User: The target is a transcription factor MYC/MYB N-terminal domain-containing protein from Polarella glacialis, possibly just one domain of it.

Target sequence: MAQADVEQACKESGACYAVYWGFDEAAKVLKPMAHFNPAERIAAVKAKTGKDDLFTTESYKFTMKPGEGSVGRTYASGEPSFFQDVDALPQDSFLRKDIAKQFGIVSIAMKPFGKGVLEVGSAVKWDVCDWASSQC

Starting antibody Fv: VH: EVKLVESGGGLVQPGGSLKLSCATSGFTFSRNSMYWVRQNSEKRLEWVAFIRVDGSEKFYADIVKGRFTISRDNAKNTLYLQMSRLKSEDTAMYYCTRIDPPLPYYNDRLTQTYDWGQGTLVTVSA VL: DIQMTQTTSSLSASLGDRVTISCRASQDVYGILNWYQQKPDGTVKLLIFYAKYLQSGVPSRFSGSGSGTDYSLTISNLEQEDIATYFCQQKTGSSSTFGGGTKLEIL

Folding the sequences together gives this model.
């Protein structure tokens, strides 16, 4: 169910990946619970790095409290978010800045979804993101 | 240039109704969530209502629930607030506002556009 | 709804002073807190969002801090143009509330 949602979000937005951040009621944190990468993204990263690591797989090392980071603020505010250039964000506002740079992620959009946050991102700069403004 | 122009305010008796409009230009209205905020004579600011881009979700402050309806016409780039069962405490300057997710500021690493109109006055008195 | 309290309704200071305006929430707002400036002509501007980030075009003498339920706005090196009323606002979830405002006057 969450897997189909990340696949659909990636297709609808034209993103190079999607992640669903689910709220863990026991731990009181958001953590990745599903992700998707198009095959061409996987191949491109493998060709560049020689490794199977992806921005999505490295994102599993992170958890976000409500209000913490871009994911946590999207969750707590209930409002969609769009970051045209994540490299311009302060480190304390975007906790995954180092891995975003490592994997060449430029733009990120997020919206509240279910009991969590649905995220898509792009290695190409987006000028606008209609996906983030729409309801699922 | 972004413009938000409210209209439709006026004097109304308690229990009456009034419909406010906000004509917008200088941005893509259909891609922006829109808000109504009011300020009373005691200078208190209150968030009144919020509507998403396609009108699918509408949210209201507790003090106006059941009496006010926010709506939008994306073809006319216009936001509305239908007010009914008006009370003296609804007397205020009413502003339409927006949050604009696409912000093309070069040096802004995290920014939020927050545009306000000039307001339209609603007076509820016997 | 979450109540936002600005206990100081009016504040006087001299040019060049540093002032701090406080805002308290009735429950945790997770740093989803804005500060607004309203000039005497009624114009409202966003100064600070997410408790501490400066809005584009706002002078660096403005800063915000706080977490949980306690937040503050600091204005350093006061200037004549800073005569205004300052409001905090929380935006957690799909609703919002404002503080009562703090009017700043320059002696």
């Amino acid at each position: 169910m969450a897997q189909a949602d990340v696949e659909q979000a990636c297709k609808e937005s034209g993103a190079c990946y999607a992640v669903y951040w689910g709220f863990d009621e026991a731990a009181k944190v958001l953590k990745p619970m599903a992700h998707f990468n198009p095959a061409e993204r996987i191949a491109a990263v493998k060709a560049k790095t020689g490794k199977d690591d992806l921005f999505t797989t490295e994102s599993y090392k992170f958890t976000m409290k409500p209000g913490e980071g871009s994911v946590g603020r999207t969750y707590a505010s209930g409002e969609p978010s769009f970051f045209q250039d994540v490299d311009a964000l302060p480190q304390d506002s975007f906790l995954r800045k180092d891995i975003a740079k490592q994997f060449g992620i430029v733009s990120i959009a997020m919206k509240p979804f279910g009991k969590g946050v649905l995220e898509v991102g792009s290695a190409v700069k987006w000028d606008v993101c209609d996906w983030a403004s729409s309801q699922c | 240039e972004v413009k938000l122009v409210e209209s439709g305010g006026g004097l109304v008796q308690p229990g009456g109704s009034l419909k406010l409009s906000c004509a917008t230009s200088g941005f893509t209205f259909s891609r922006n969530s829109m808000y109504w905020v009011r300020q009373n004579s005691e200078k208190r600011l209150e968030w009144v209502a919020f509507i998403r881009v396609d009108g699918s979700e509408k949210f209201y402050a507790d003090i106006v629930k059941g009496r006010f309806t926010i709506s939008r016409d994306n073809a006319k780039n216009t936001l509305y607030l239908q007010m009914s069962r008006l009370k003296s405490e609804d007397t205020a300057m009413y502003y339409c506002t927006r949050i604009d997710p696409p912000l093309p500021y070069y040096n802004d690493r995290l920014t939020q556009t927050y545009d306000w109109g000039q307001g339209t006055l609603v007076t509820v008195s016997a | 709804d979450i109540q936002m309290t600005q206990t100081t309704s009016s504040l006087s200071a001299s040019l060049g002073d540093r002032v701090t305006i406080s805002c308290r929430a009735s429950q945790d707002v997770y740093g989803i807190l804005n500060w607004y400036q309203q000039k005497p002509d009624g114009t409202v501007k966003l100064l600070i969002f997410y408790a501490k980030y400066l809005q584009s075009g706002v002078p660096s003498r403005f800063s915000g801090s706080g977490s949980g339920t306690d937040y503050s706005l600091t204005i350093s090196n006061l200037e004549q143009e800073d005569i205004a009323t300052y409001f905090c606002q929380q935006k957690t979830g799909s609703s919002s509330t404002f503080g009562g405002g703090t009017k700043l006057e320059i002696l």

What is the site like?

Reply: It spans a strand carrying Phe82 and Phe83, with neighbouring loops and helices. Nonpolar Pro80, Leu89 and Pro90 lie among charged Arg73, Glu79, Asp92 and Asp130. All structures and binding effects here come from computed models, not measurements.

Antibody residues are marked VH or VL and numbered sequentially along each chain; unmarked residues are the target's.

User: VH Pro104, in CDR-H3, grazes Gln84. What does VH P104Q do?

Reply: It is predicted to bind more tightly and becomes the incumbent. The glutamine only brushes Phe82, but VH Leu103 now meets Phe83 and VH Arg31 meets Val128. Removing proline may let the loop settle better.

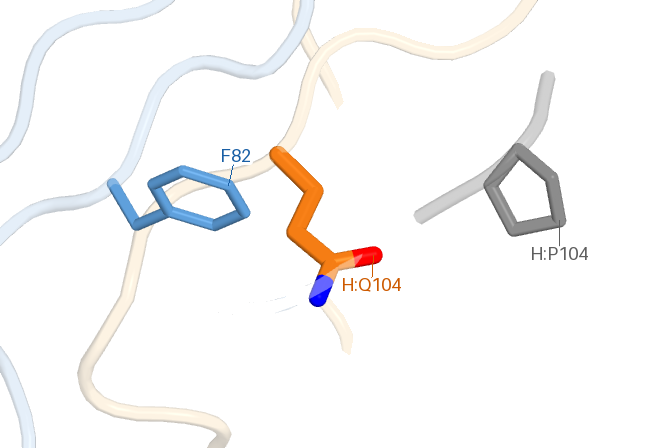
VH P104Q near Phe82, old binder overlaid on the new pose, with the old side chain gray, the new orange and target residues blue. The close-ups each come from a single predicted structure, whose polar contacts are dashed; some don't hold up in repeat predictions, and the text doesn't count them.

User: VL Tyr30, in CDR-L1, rests against Pro66 and Ala76. What about VL Y30M?

Reply: Predicted binding is unchanged, so the incumbent stays. Methionine covers the same residues, suggesting that a ring is unnecessary here.

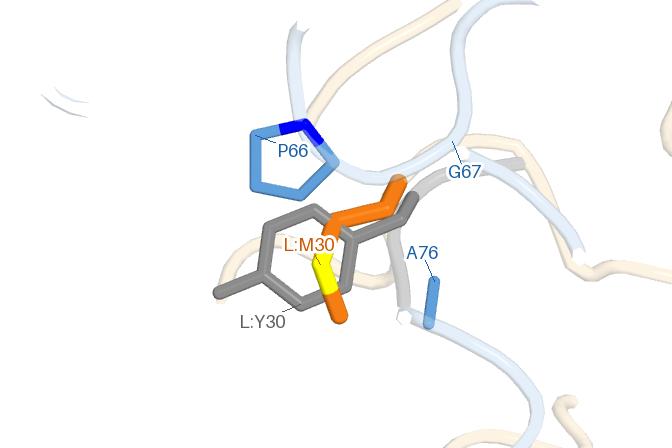
VL Y30M beside Pro66, Gly67 and Ala76.

User: And VH S56D + D108W? The CDR-H2 serine skims Gln135, and the CDR-H3 aspartate has no steady partner.

Reply: Predicted affinity is about the same, and neither is kept. The new aspartate finds no partner and tryptophan only grazes Ala88, so both seem peripheral.

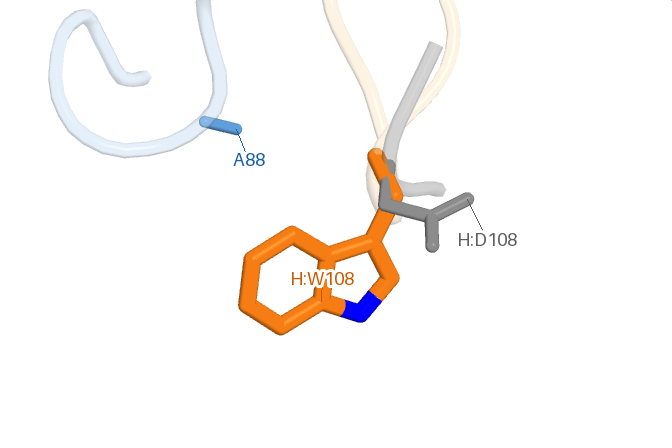
VH D108W near Ala88.

User: VH Asp54 lightly touches Gln135, while VH Leu110, in CDR-H3, brushes Leu89 and Ser93. How does VH D54G + L110F fare?

Reply: It brings a large predicted gain and becomes the incumbent. Phenylalanine lies against Leu89, Pro90 and Ser93, glycine skims Ser133, and VH Val53 reaches Pro80. The larger ring plausibly fills that patch better, though the two mutations' contributions cannot be separated.

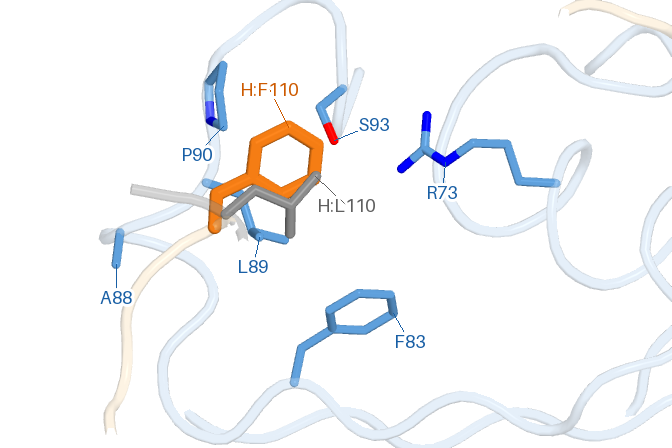
VH L110F among Phe83, Leu89, Pro90 and Ser93.

User: What of VH D100G + F110L + VL G93D? VH Asp100 presses against like-charged Glu79, VH Phe110 covers the Leu89 patch, and VL Gly93 makes backbone hydrogen bonds with Ala76 and Ser77.

Reply: Predicted binding is reduced, and the incumbent stands. Glycine leaves Glu79, leucine contacts Phe83 instead of the patch, and the Ser77 bond disappears. These losses may outweigh any relief of charge repulsion.

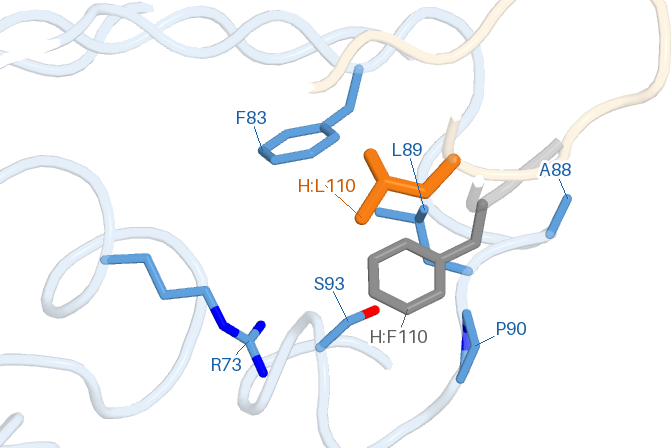
VH F110L among Phe83, Leu89, Pro90 and Ser93.

User: VH Tyr105, in CDR-H3, leans on Asp127, and their backbones hydrogen-bond. What does VH Y105L change?

Reply: Predicted affinity stays level, so tyrosine remains. Leucine has no stable contact, but a new salt bridge from VH Asp108 to Lys125 may compensate.

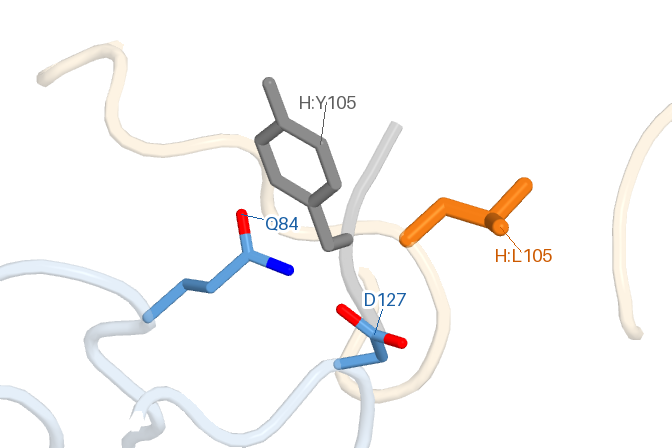
VH Y105L near Gln84 and Asp127.

User: VH Y105S + VL Y50W replaces that same tyrosine and a CDR-L2 tyrosine lying against Arg73. What happens?

Reply: There is no clear predicted gain or loss, and neither carries forward. Serine brushes Phe82 and Gln84, and the Lys125 bridge appears again. Tryptophan keeps the Arg73 contact, so either ring seems to serve.

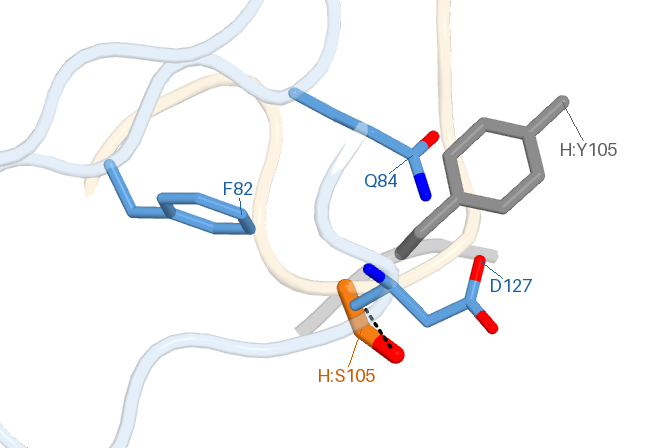
VH Y105S near Phe82, Gln84 and Asp127.

User: Consider VH L103V + F110I + VL Y53P. VH Leu103 contacts Pro80, Ser81 and Phe82, VH Phe110 covers its patch, and VL Tyr53 touches Pro90 and hydrogen-bonds to Asp92.

Reply: This design is predicted to bind far more weakly and is dropped. The pose shifts, and although valine forms backbone bonds with Pro80 and Phe82, isoleucine and proline have no lasting contacts. Stripping both rings from around Pro90 is a likely cause.

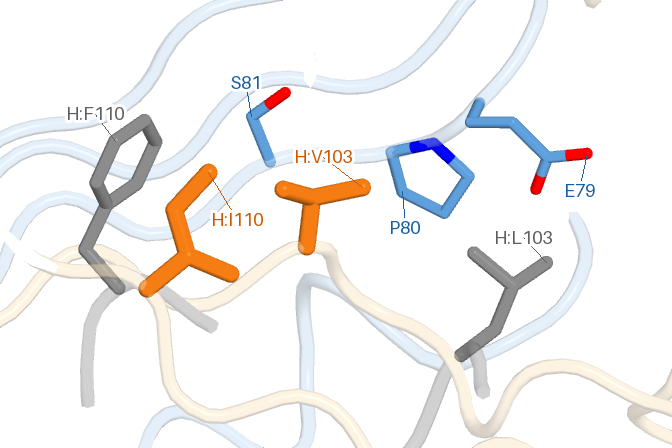
VH L103V + F110I with Glu79, Pro80 and Ser81, old binder overlaid on the new pose.

User: VH Ser33, in CDR-H1, hydrogen-bonds to Glu79, which VH Asp100 also touches. What about VH S33N + D100N?

Reply: Predicted affinity is much lower, so the incumbent holds. VH Asn33 retains the bond, but VH Asn100 disengages and the pose moves, costing packing at Pro80, Pro90 and Asp92. Fit around Glu79 may matter more than removing a like charge.

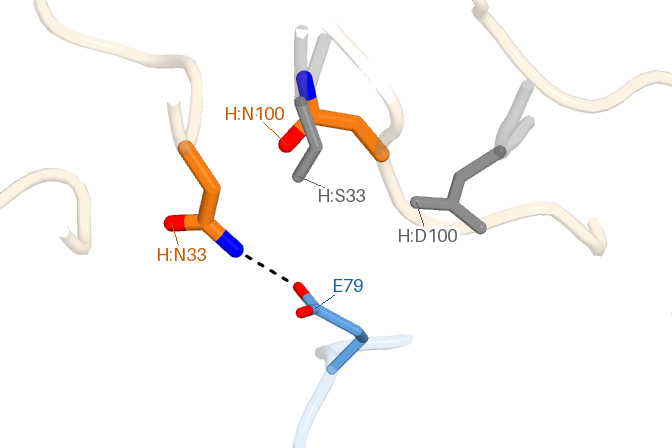
VH S33N + D100N around Glu79.

User: And VH S33F + Y105I, replacing those partners of Glu79 and Asp127?

Reply: It is a predicted loss and is set aside. Phenylalanine sits against Glu79 and Pro80, and isoleucine against Phe83. Glu79 loses its serine hydrogen bond and its salt bridge with VH Arg52, which nonpolar contact probably cannot replace.

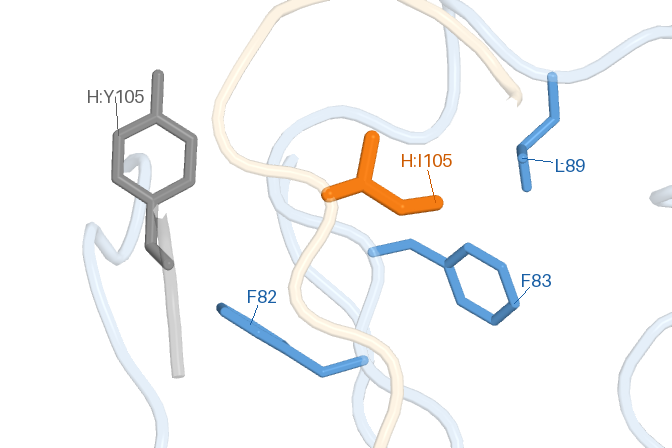
VH Y105I near Phe82, Phe83 and Leu89, old binder overlaid on the new pose.

User: VH Val53 contacts Pro80 and Ser133, VH Arg109 has no steady partner, and VH Phe110 lies on the Leu89 patch. How does VH V53Y + R109K + F110L do?

Reply: Predicted binding is greatly reduced, and none is kept. In a shifted pose, tyrosine retains only Pro80, lysine stays unengaged and leucine scarcely reaches Leu89. Crowding near Pro80 and loss of the phenylalanine could both contribute.

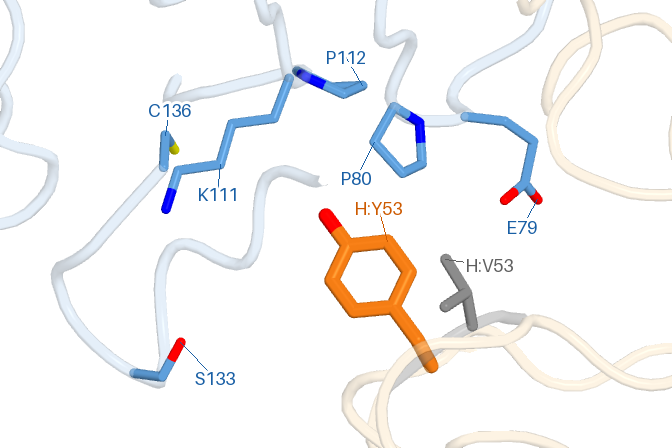
VH V53Y near Glu79, Pro80 and Ser133.

User: What about VH P102N + Y105L + VL S94K? Of the old residues, only the tyrosine steadily engages the target, at Asp127.

Reply: Predicted binding is improved, making this the incumbent. Asparagine settles against Ser81 and Phe82, leucine grazes Gln84, and the CDR-L3 lysine has no regular partner. The new strand contact is a plausible reason, though its effect is not isolated.

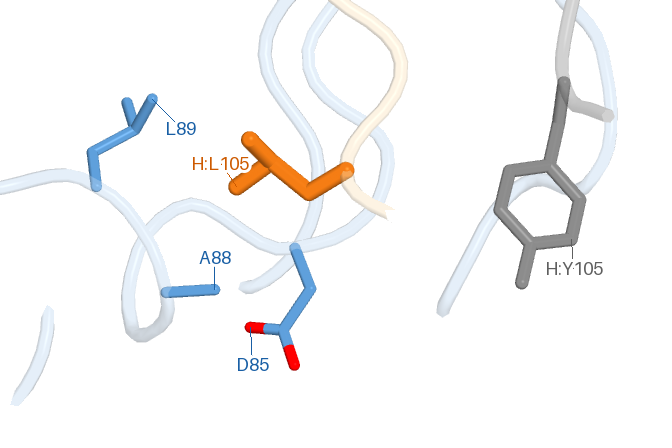
VH Y105L near Asp85, Ala88 and Leu89, old binder overlaid on the new pose.

User: VL Ile32, in CDR-L1, nestles against Arg73 and Ala76. What does VL I32Y do?

Reply: The predicted loss is large, and isoleucine stays. No reliable binding arrangement emerges, so the new contacts are uncertain. Tyrosine may be too bulky against this helix.

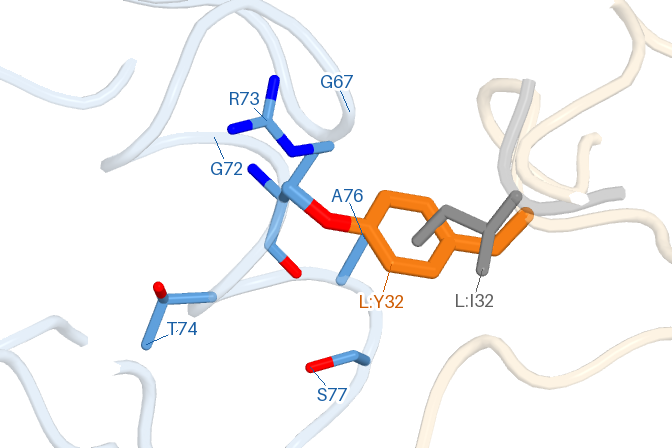
VL I32Y with Arg73, Ala76 and Ser77.

User: And VL Y30E + Y53R? The first tyrosine touches Pro66 and Ala76; the second lies along Pro90, Asp92 and Ser93, hydrogen-bonding to Asp92 and Ser93.

Reply: It is predicted to bind much more weakly and is discarded. Glutamate keeps the same neighbours, while arginine salt-bridges Asp92 and bonds to Ser93. However, Pro90 packing at that position and the VL Lys52 bridge to Asp92 vanish. Those losses, or a charge against nonpolar residues, may be responsible.

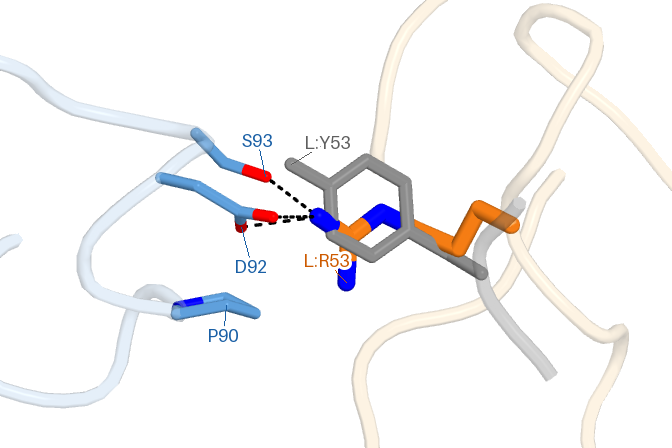
VL Y53R beside Pro90, Asp92 and Ser93.

User: VH Leu105 only skims Gln84. What if VH L105Y restores the tyrosine?

Reply: Predicted affinity hardly moves, so leucine remains. Tyrosine contacts Phe82 and Val128 and bonds through its backbone to Gln84, without evident benefit. This suggests the earlier predicted gain comes from VH P102N, VL S94K or both.

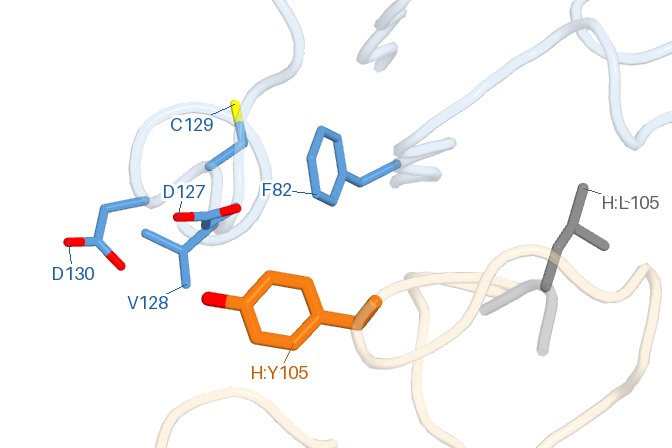
VH L105Y near Phe82, Asp127 and Val128, old binder overlaid on the new pose.

User: VL Tyr50 rests on Arg73. What about VL Y50F?

Reply: Predicted binding is unchanged, and the incumbent stays. Phenylalanine preserves the contact, so the hydroxyl appears dispensable.

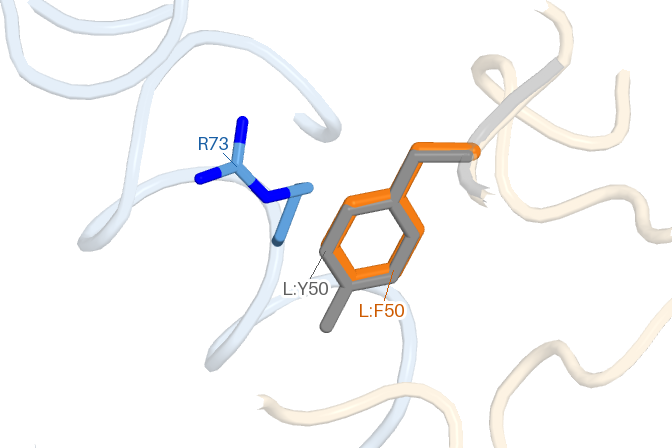
VL Y50F beside Arg73.

User: Which design is best overall?

Reply: The one carrying VH D54G + P102N + P104Q + Y105L + L110F + VL S94K. Its predicted affinity is far higher than the starting Fv's, and its interface is modelled with confidence.

Its sequence: VH: EVKLVESGGGLVQPGGSLKLSCATSGFTFSRNSMYWVRQNSEKRLEWVAFIRVGGSEKFYADIVKGRFTISRDNAKNTLYLQMSRLKSEDTAMYYCTRIDPNLQLYNDRFTQTYDWGQGTLVTVSA VL: DIQMTQTTSSLSASLGDRVTISCRASQDVYGILNWYQQKPDGTVKLLIFYAKYLQSGVPSRFSGSGSGTDYSLTISNLEQEDIATYFCQQKTGKSSTFGGGTKLEIL

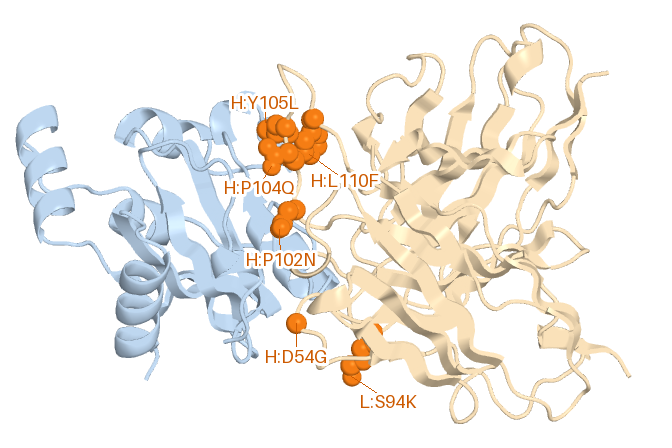
The final complex, with the target pale blue, the binder pale orange and mutated side chains as orange spheres.

User: What does this target want from a binder?

Reply: The predictions favor aromatic rings around Pro90, from VH Phe110 and VL Tyr53, with VL Lys52 pairing with Asp92. Every design replacing either ring has lower predicted affinity, though always alongside other mutations. They also favor polar partners for Glu79, from VH Ser33 and VH Arg52, and compact nonpolar side chains at VH 53 against Pro80 and VL 32 against the Arg73 helix.

In CDR-H3 they favor glutamine over proline at VH 104, and possibly asparagine at VH 102 along the strand. The VH Arg31 bridge to Asp130 and the VL Gly93 backbone bonds appear in both the starting and best designs. VH 105 tolerates varied side chains, VL 50 accepts other aromatics, and VL 30 accepts methionine.

The predictions argue against tyrosine at VL 32 and, less certainly because the mutations come in groups, against enlarging VH 33 or VH 53, putting an acid at VL 30, or replacing VH Asp100 merely because it sits beside a like charge.